The target is a DUF3783 domain-containing protein from Bacillota, possibly a single domain of it, and the binder is a nanobody (VHH).

Target sequence: MQQKSTQKILLFSVAAQKVEKIKALCKNLGISVQQVEKSDYGQKLGAIAGITGFKKDGSRYSGADFPAELLVFSGINSSQMDIFLAEYKKAGIEPIGCKAVVTPDNVFWSADKLFREIFREHLFMNR

Starting nanobody: QVQLQESGGGLVQPGSSLRLSCAASGFTFSKFHMHWVRQAPGKGPEWVSSIGGSGDNINYATSVKGRFSISRDNPSKTLYLQMNSLRPEDSAVYYCARLGDDDSNIHFGGFTYRGQGTQVTVSS

The site comprised a helical stretch from I118 to F124, the tail from M125 to R127, loops around P67 and P95, and a strand around K99. Numbering runs sequentially along each chain and follows no antibody scheme. All structures and outcomes here were computed, and none was tested by experiment.

## Variant 1: F32Y and I106L

The first variant paired F32Y in CDR1 with I106L in CDR3. The starting nanobody had no reliable placement on the target, so neither old residue had assignable contacts. Predicted binding with these swaps improved, and the variant became the current lead. Y32 rested on target P95, and L106 on target M81. Both are plausible nonpolar pairings, but neither swap could be credited alone.

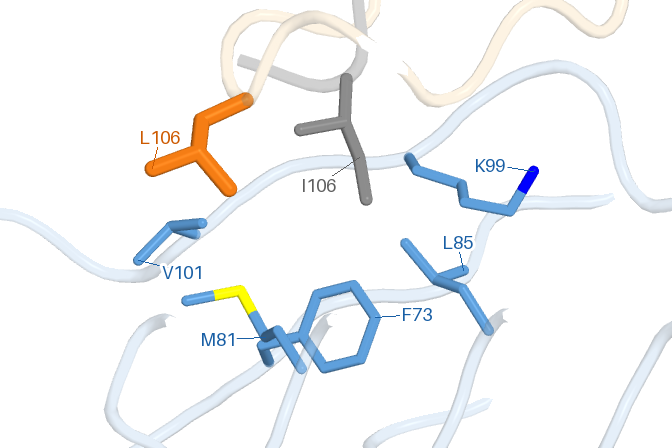
The I106L swap near target F73, M81 and K99, with the old side chain gray, the new one orange and target residues blue. Each close-up shows one of several predicted models, with close polar atoms joined by dashes; some don't hold up in repeat predictions, and the text doesn't count them.

## Variant 2: G110P and F111W

In CDR3, G110P replaced a glycine that grazed target E121, H122 and M125, while F111W enlarged a ring lying against M125 and R127. The model suggested that the pair left affinity lower than before. No dependable pose remained. Proline may have restricted the backbone, or tryptophan may have crowded the target's tail.

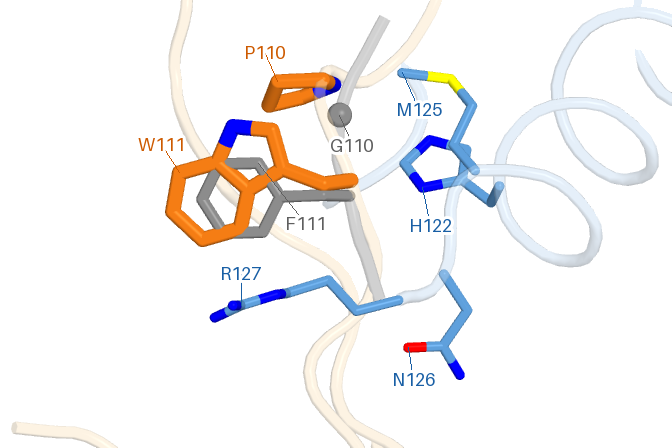
The G110P and F111W swaps beside target H122, M125 and R127.

## Variant 3: T112A

T112A trimmed a CDR3 threonine that hydrogen-bonded to the backbone of target H122 and paired its own backbone with M125 and R127. Its computed effect was to strengthen binding greatly, and it was carried forward. A112 kept that pairing, extended it to H122 and packed against target L123, which binder H35 and L99 now reached too. The smaller side chain probably let the helix settle closer.

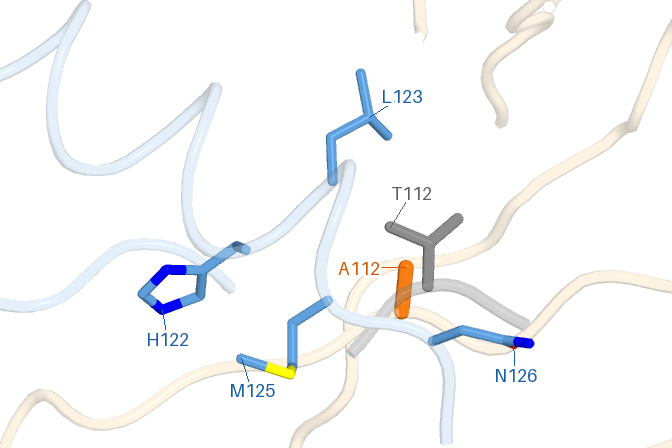
The T112A swap beside target H122, L123 and M125.

## Variant 4: H33E

H33E put an acid in CDR1 where histidine had leaned on target E69. Modelled binding with this swap worsened. E33 touched target A68 but lay near the negative charge of E69, making repulsion a likely cause. Binder S50 traded packing on P67 for a hydrogen bond to its backbone, while binder K31 and L99 lost touch with P95 and F119, respectively.

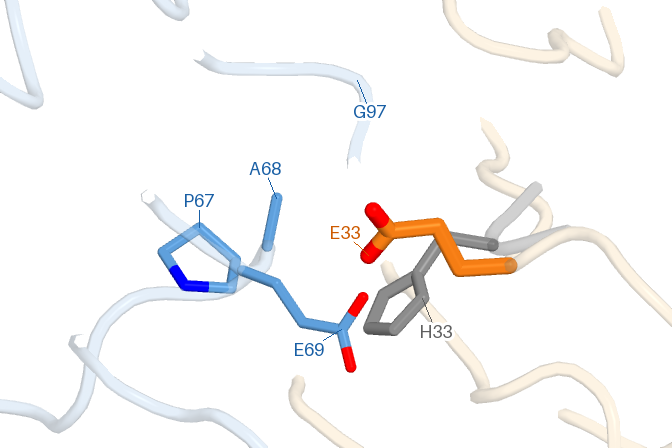
The H33E swap near target P67, A68 and E69.

## Variant 5: G110R

G110R placed a long, charged side chain on the CDR3 glycine that skimmed target E121, H122 and M125. The model suggested that this left affinity far below that of the current lead. The nanobody could no longer be placed reliably. As both replacements of G110 accompanied such a loss, the loop may need glycine's small size or flexibility here.

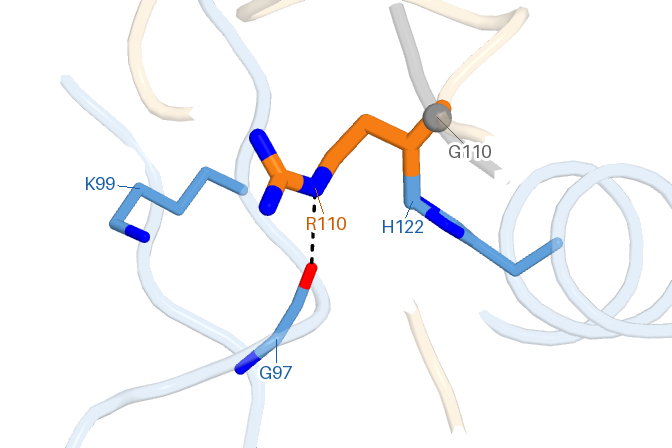
The G110R swap near target G97, K99 and H122.

## Variant 6: K31V and S50M

K31V shortened a CDR1 lysine lying along target E94 and P95, and S50M lengthened a CDR2 serine touching target P67. Together, their predicted effect was to weaken binding sharply. The complex had no well-defined arrangement. Lost reach at position 31 or crowding at position 50 could each have been responsible.

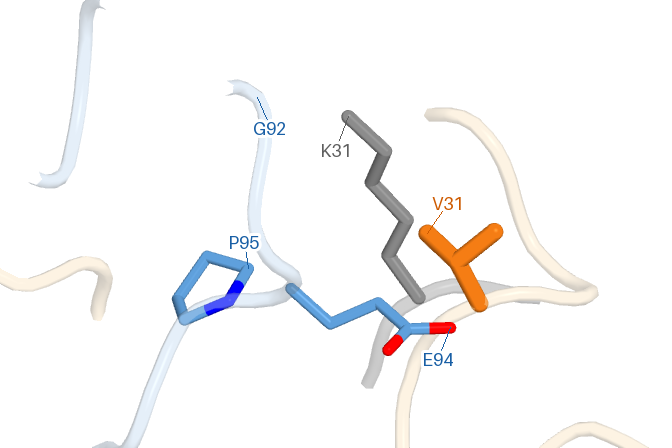
The K31V swap near target G92, E94 and P95.

## Variant 7: S104K and A112T

In CDR3, S104K changed a serine with no lasting target contact. A112T restored threonine where alanine had touched target L123 and made backbone bonds with H122, M125 and R127. Computed binding with the pair worsened greatly. K104 found no steady partner, T112 offered only a hydrogen bond to the backbone of H122, and binder H35 lost L123. Since variant 3 had isolated the opposite swap, threonine was the likelier cause.

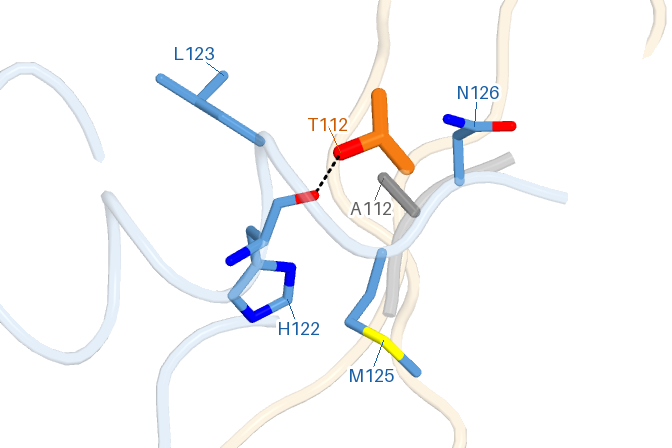
The A112T swap beside target H122, L123 and M125.

## Variant 8: L99H

L99H altered a CDR3 leucine nestled among target G97, F119, H122 and L123. The model suggested that it left affinity much lower than before. No trustworthy pose emerged. A flat, polar imidazole probably suited this largely nonpolar patch poorly, since burying its nitrogens without hydrogen-bond partners is costly.

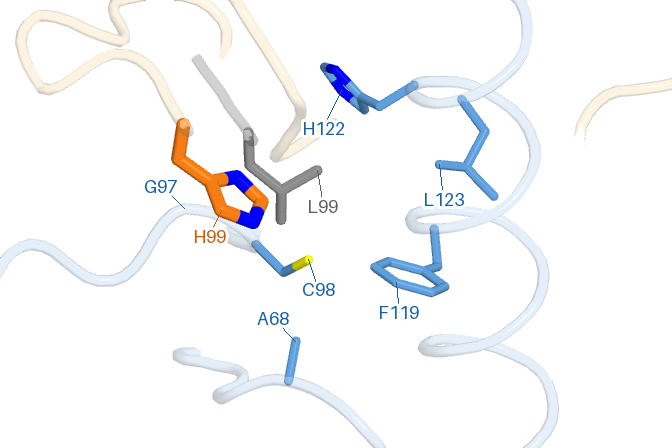
The L99H swap among target G97, F119, H122 and L123.

## Variant 9: F108M

F108M exchanged a CDR3 phenylalanine that had no persistent contact with the target. Its predicted effect was to leave binding about as it was, and the current lead stayed unchanged. M108 lay against target W109, L114, E117 and I118. The contacts alone did not explain why this added packing brought no benefit.

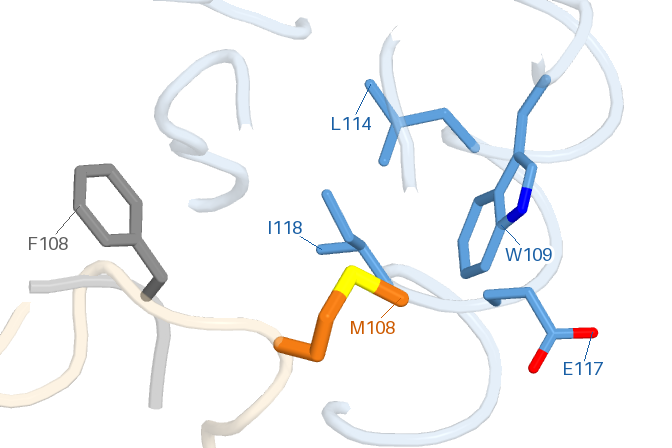
The F108M swap near target W109, L114, E117 and I118, with the old binder laid onto the new pose.

## Variant 10: A97E and F108I

A97E introduced an acid at the base of CDR3, where alanine had brushed target L123, and F108I replaced the unengaged phenylalanine. Predicted binding with these swaps worsened severely.

The nanobody shifted, with E97 hydrogen-bonding to target H122 and I108 meeting target K99, A100 and V101. Binder P45, D103 and G109 gained contacts with L123, K89 and K99, respectively, but binder H35 and L99 left L123, and F111 left R127. The new contacts apparently failed to repay those losses, though the blame could not be assigned to either swap.

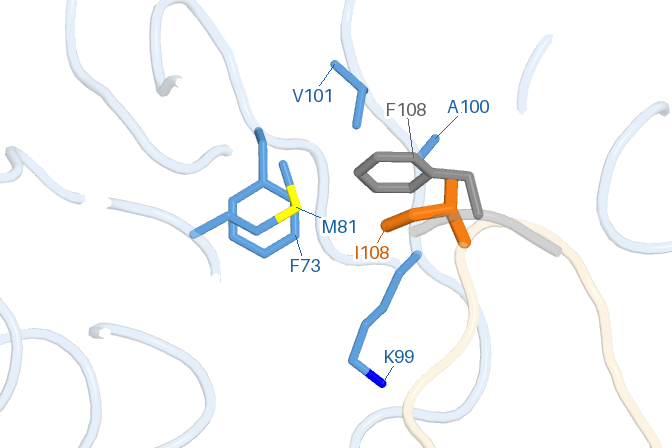
The F108I swap near target K99, A100 and V101.

## Variant 11: Y113W

Y113W enlarged the CDR3 tyrosine that rested against target R127. The model suggested that this left affinity far lower. With no credible pose to inspect, the reason remained uncertain, but the broader indole may have fitted poorly beside the target's last residue.

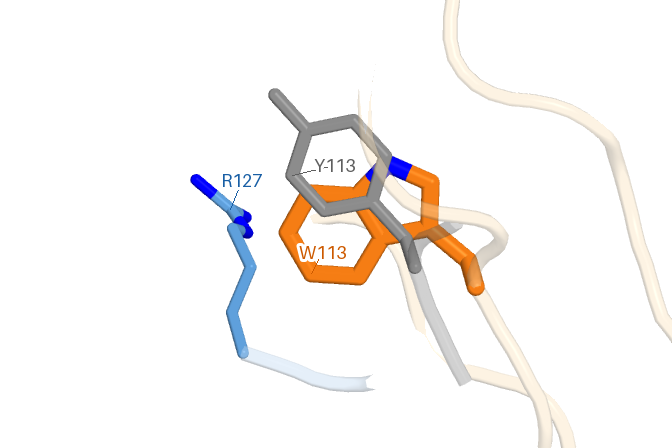
The Y113W swap beside target R127.

## Variant 12: F108P

F108P put proline in place of the CDR3 phenylalanine that lacked a steady partner. Its modelled effect was to strengthen binding, and this variant became the current lead. P108 itself only grazed target E121. Nearby, however, binder N105 gained a backbone hydrogen bond to H122, while binder H107 paired backbones with K99 and packed against I118. Proline's ring restricts backbone rotation, so it probably held the loop in a shape that presented these neighbours to the target.

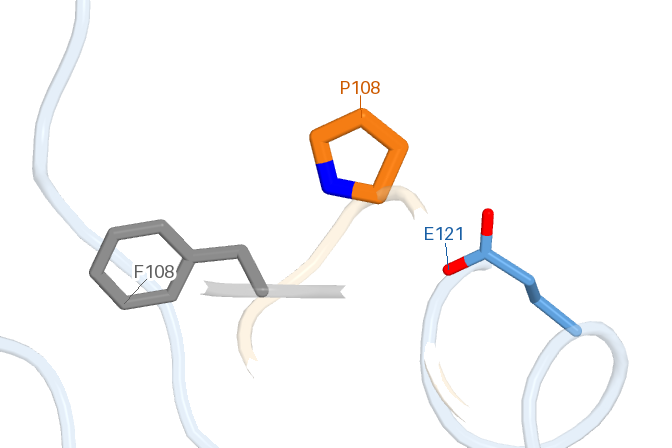
The F108P swap near target E121, with the old binder laid onto the new pose.

## Variant 13: S50K

S50K brought lysine to the CDR2 position where serine touched target P67. Computed binding with this swap worsened greatly. The nanobody had no settled position on the target, perhaps because a long, charged chain found neither room nor an acidic partner against the proline ring.

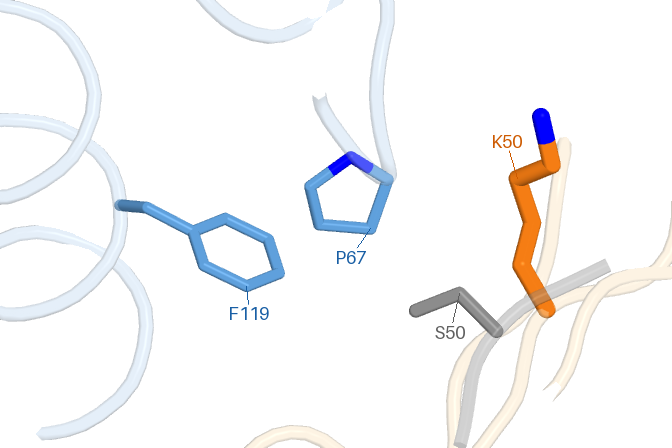
The S50K swap near target P67 and F119.

## Variant 14: D101M

D101M replaced a CDR3 aspartate lying against target P95. The model suggested that it left affinity much lower than before. No reliable complex was obtained. The old contact did not explain this, since methionine can also pack against proline, though aspartate may have helped shape the loop.

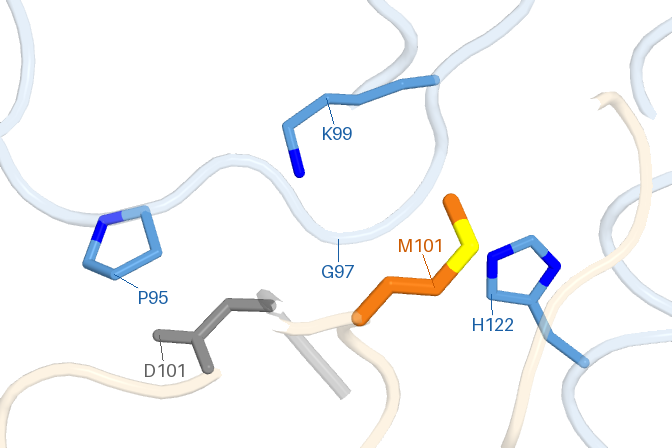
The D101M swap near target P95, G97, K99 and H122.

## Variant 15: S50L

S50L set a branched, nonpolar side chain where the CDR2 serine met target P67. Its predicted effect was to weaken binding severely, and the pose became uncertain. Leucine, lysine and methionine (the last alongside K31V) had all fared alike, which pointed to size more than charge as the difficulty.

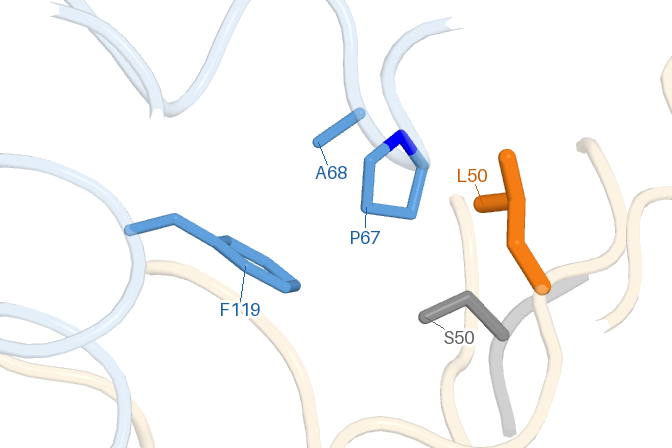
The S50L swap near target P67, A68 and F119.

## Variant 16: L99S

L99S shrank the CDR3 leucine that contacted target G97, F119, H122 and L123. Modelled binding with serine worsened greatly, and no convincing placement survived. Taken with L99H, this suggested that the patch needed nonpolar bulk, which neither polar replacement supplied.

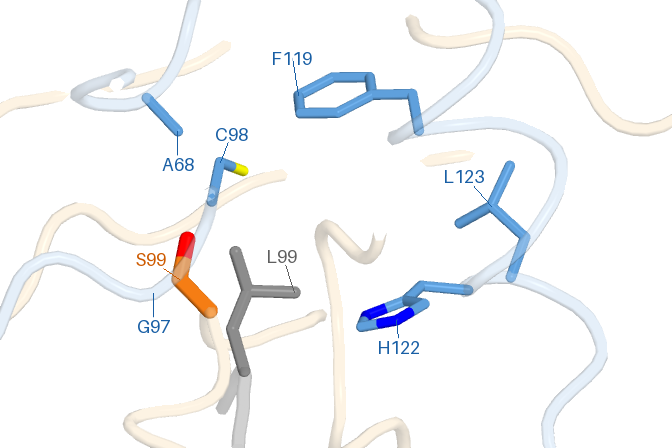
The L99S swap among target G97, F119, H122 and L123.

## Variant 17: A112F

A112F added a ring to the CDR3 alanine that touched target L123 and paired backbones with H122, M125 and R127. The model suggested that this left affinity far below that of the current lead.

F112 packed against target F119, H122 and L123 and kept the bonds to M125 and R127, but lost the one to H122. Binder P45 reached L123, and binder S50 and R114 bonded to the backbones of P67 and R127. Meanwhile, binder H35 and L99 lost L123, and V37 lost F124. Like threonine, the ring probably kept the helix from seating closely.

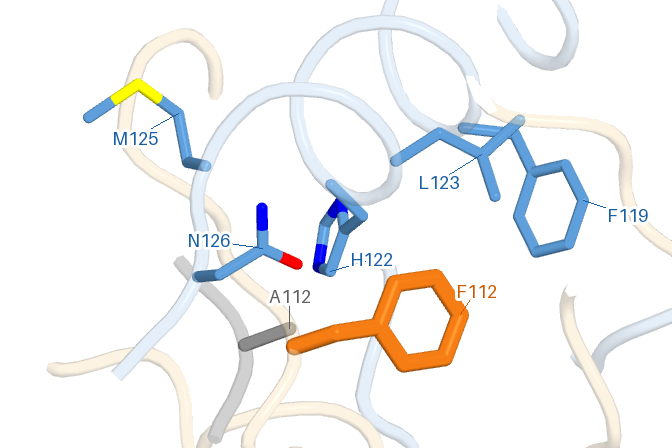
The A112F swap beside target F119, H122, L123 and M125.

## Variant 18: D103M

D103M replaced a CDR3 aspartate in glancing contact with target L85. Its computed effect was to weaken binding. M103 nevertheless packed against target L85, Y88, P95 and K99, while binder H33 reached A68 and binder N57 hydrogen-bonded to S13. These added contacts did not account for the decline.

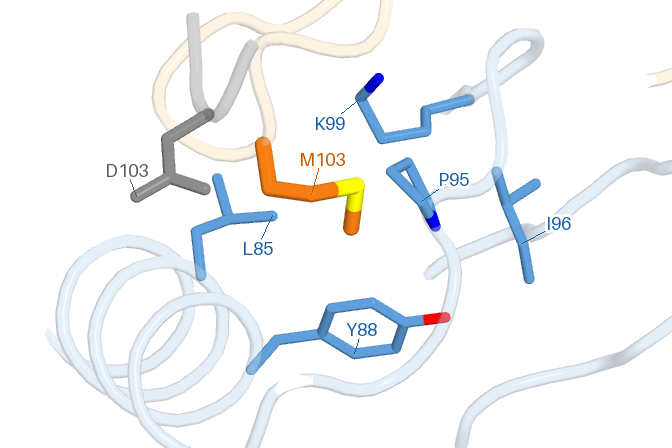
The D103M swap near target L85, Y88, P95 and K99, with the old binder laid onto the new pose.

## The final design and the target's preferences

The best design was variant 12, carrying F32Y, I106L, F108P and T112A. Its predicted binding was far better than that of the starting nanobody, although the interface was modelled with only moderate confidence.

Final nanobody: QVQLQESGGGLVQPGSSLRLSCAASGFTFSKYHMHWVRQAPGKGPEWVSSIGGSGDNINYATSVKGRFSISRDNPSKTLYLQMNSLRPEDSAVYYCARLGDDDSNLHPGGFAYRGQGTQVTVSS

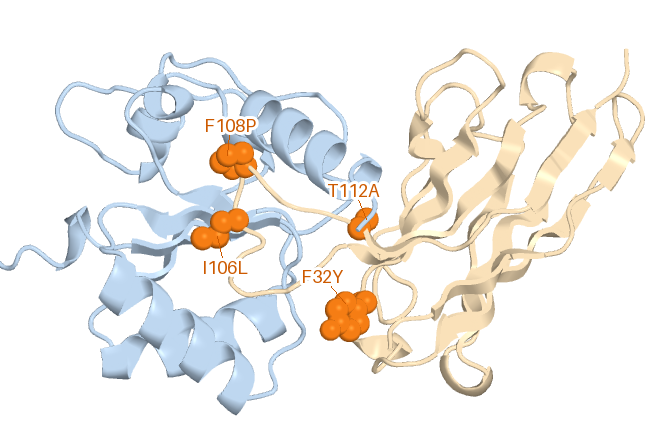
The whole final complex, with the target pale blue, the binder pale orange and side chains that differ from the start as orange spheres.

The predictions favored a close, largely nonpolar fit around target F119, L123 and F124, supplied by binder H35, V37, P45, W47, L99 and A112. Leucine was preferred to polar residues at position 99. At 112, alanine suited both the approach of the helix and backbone pairing with target H122, M125 and R127.

Elsewhere in CDR3, the predictions favored proline at 108, glycine at 110, aspartates at 101 and 103, and tyrosine at 113. In the final model, binder H107 paired with the target strand at K99, and L106 lay against F73 and K99. Target R127 was held by a salt bridge from D102, a hydrogen bond from Y113 and packing from F111. At the target's loops, binder Y32 covered P95, and a small serine at 50 suited P67.

The predictions disfavored extra bulk at binder positions 50, 110, 112 and 113, polarity at 99, and an acid at 33 facing target E69. Added side-chain packing was no guarantee of better predicted binding, and the single swaps that helped appeared to work by letting neighbouring residues and the backbone engage the target.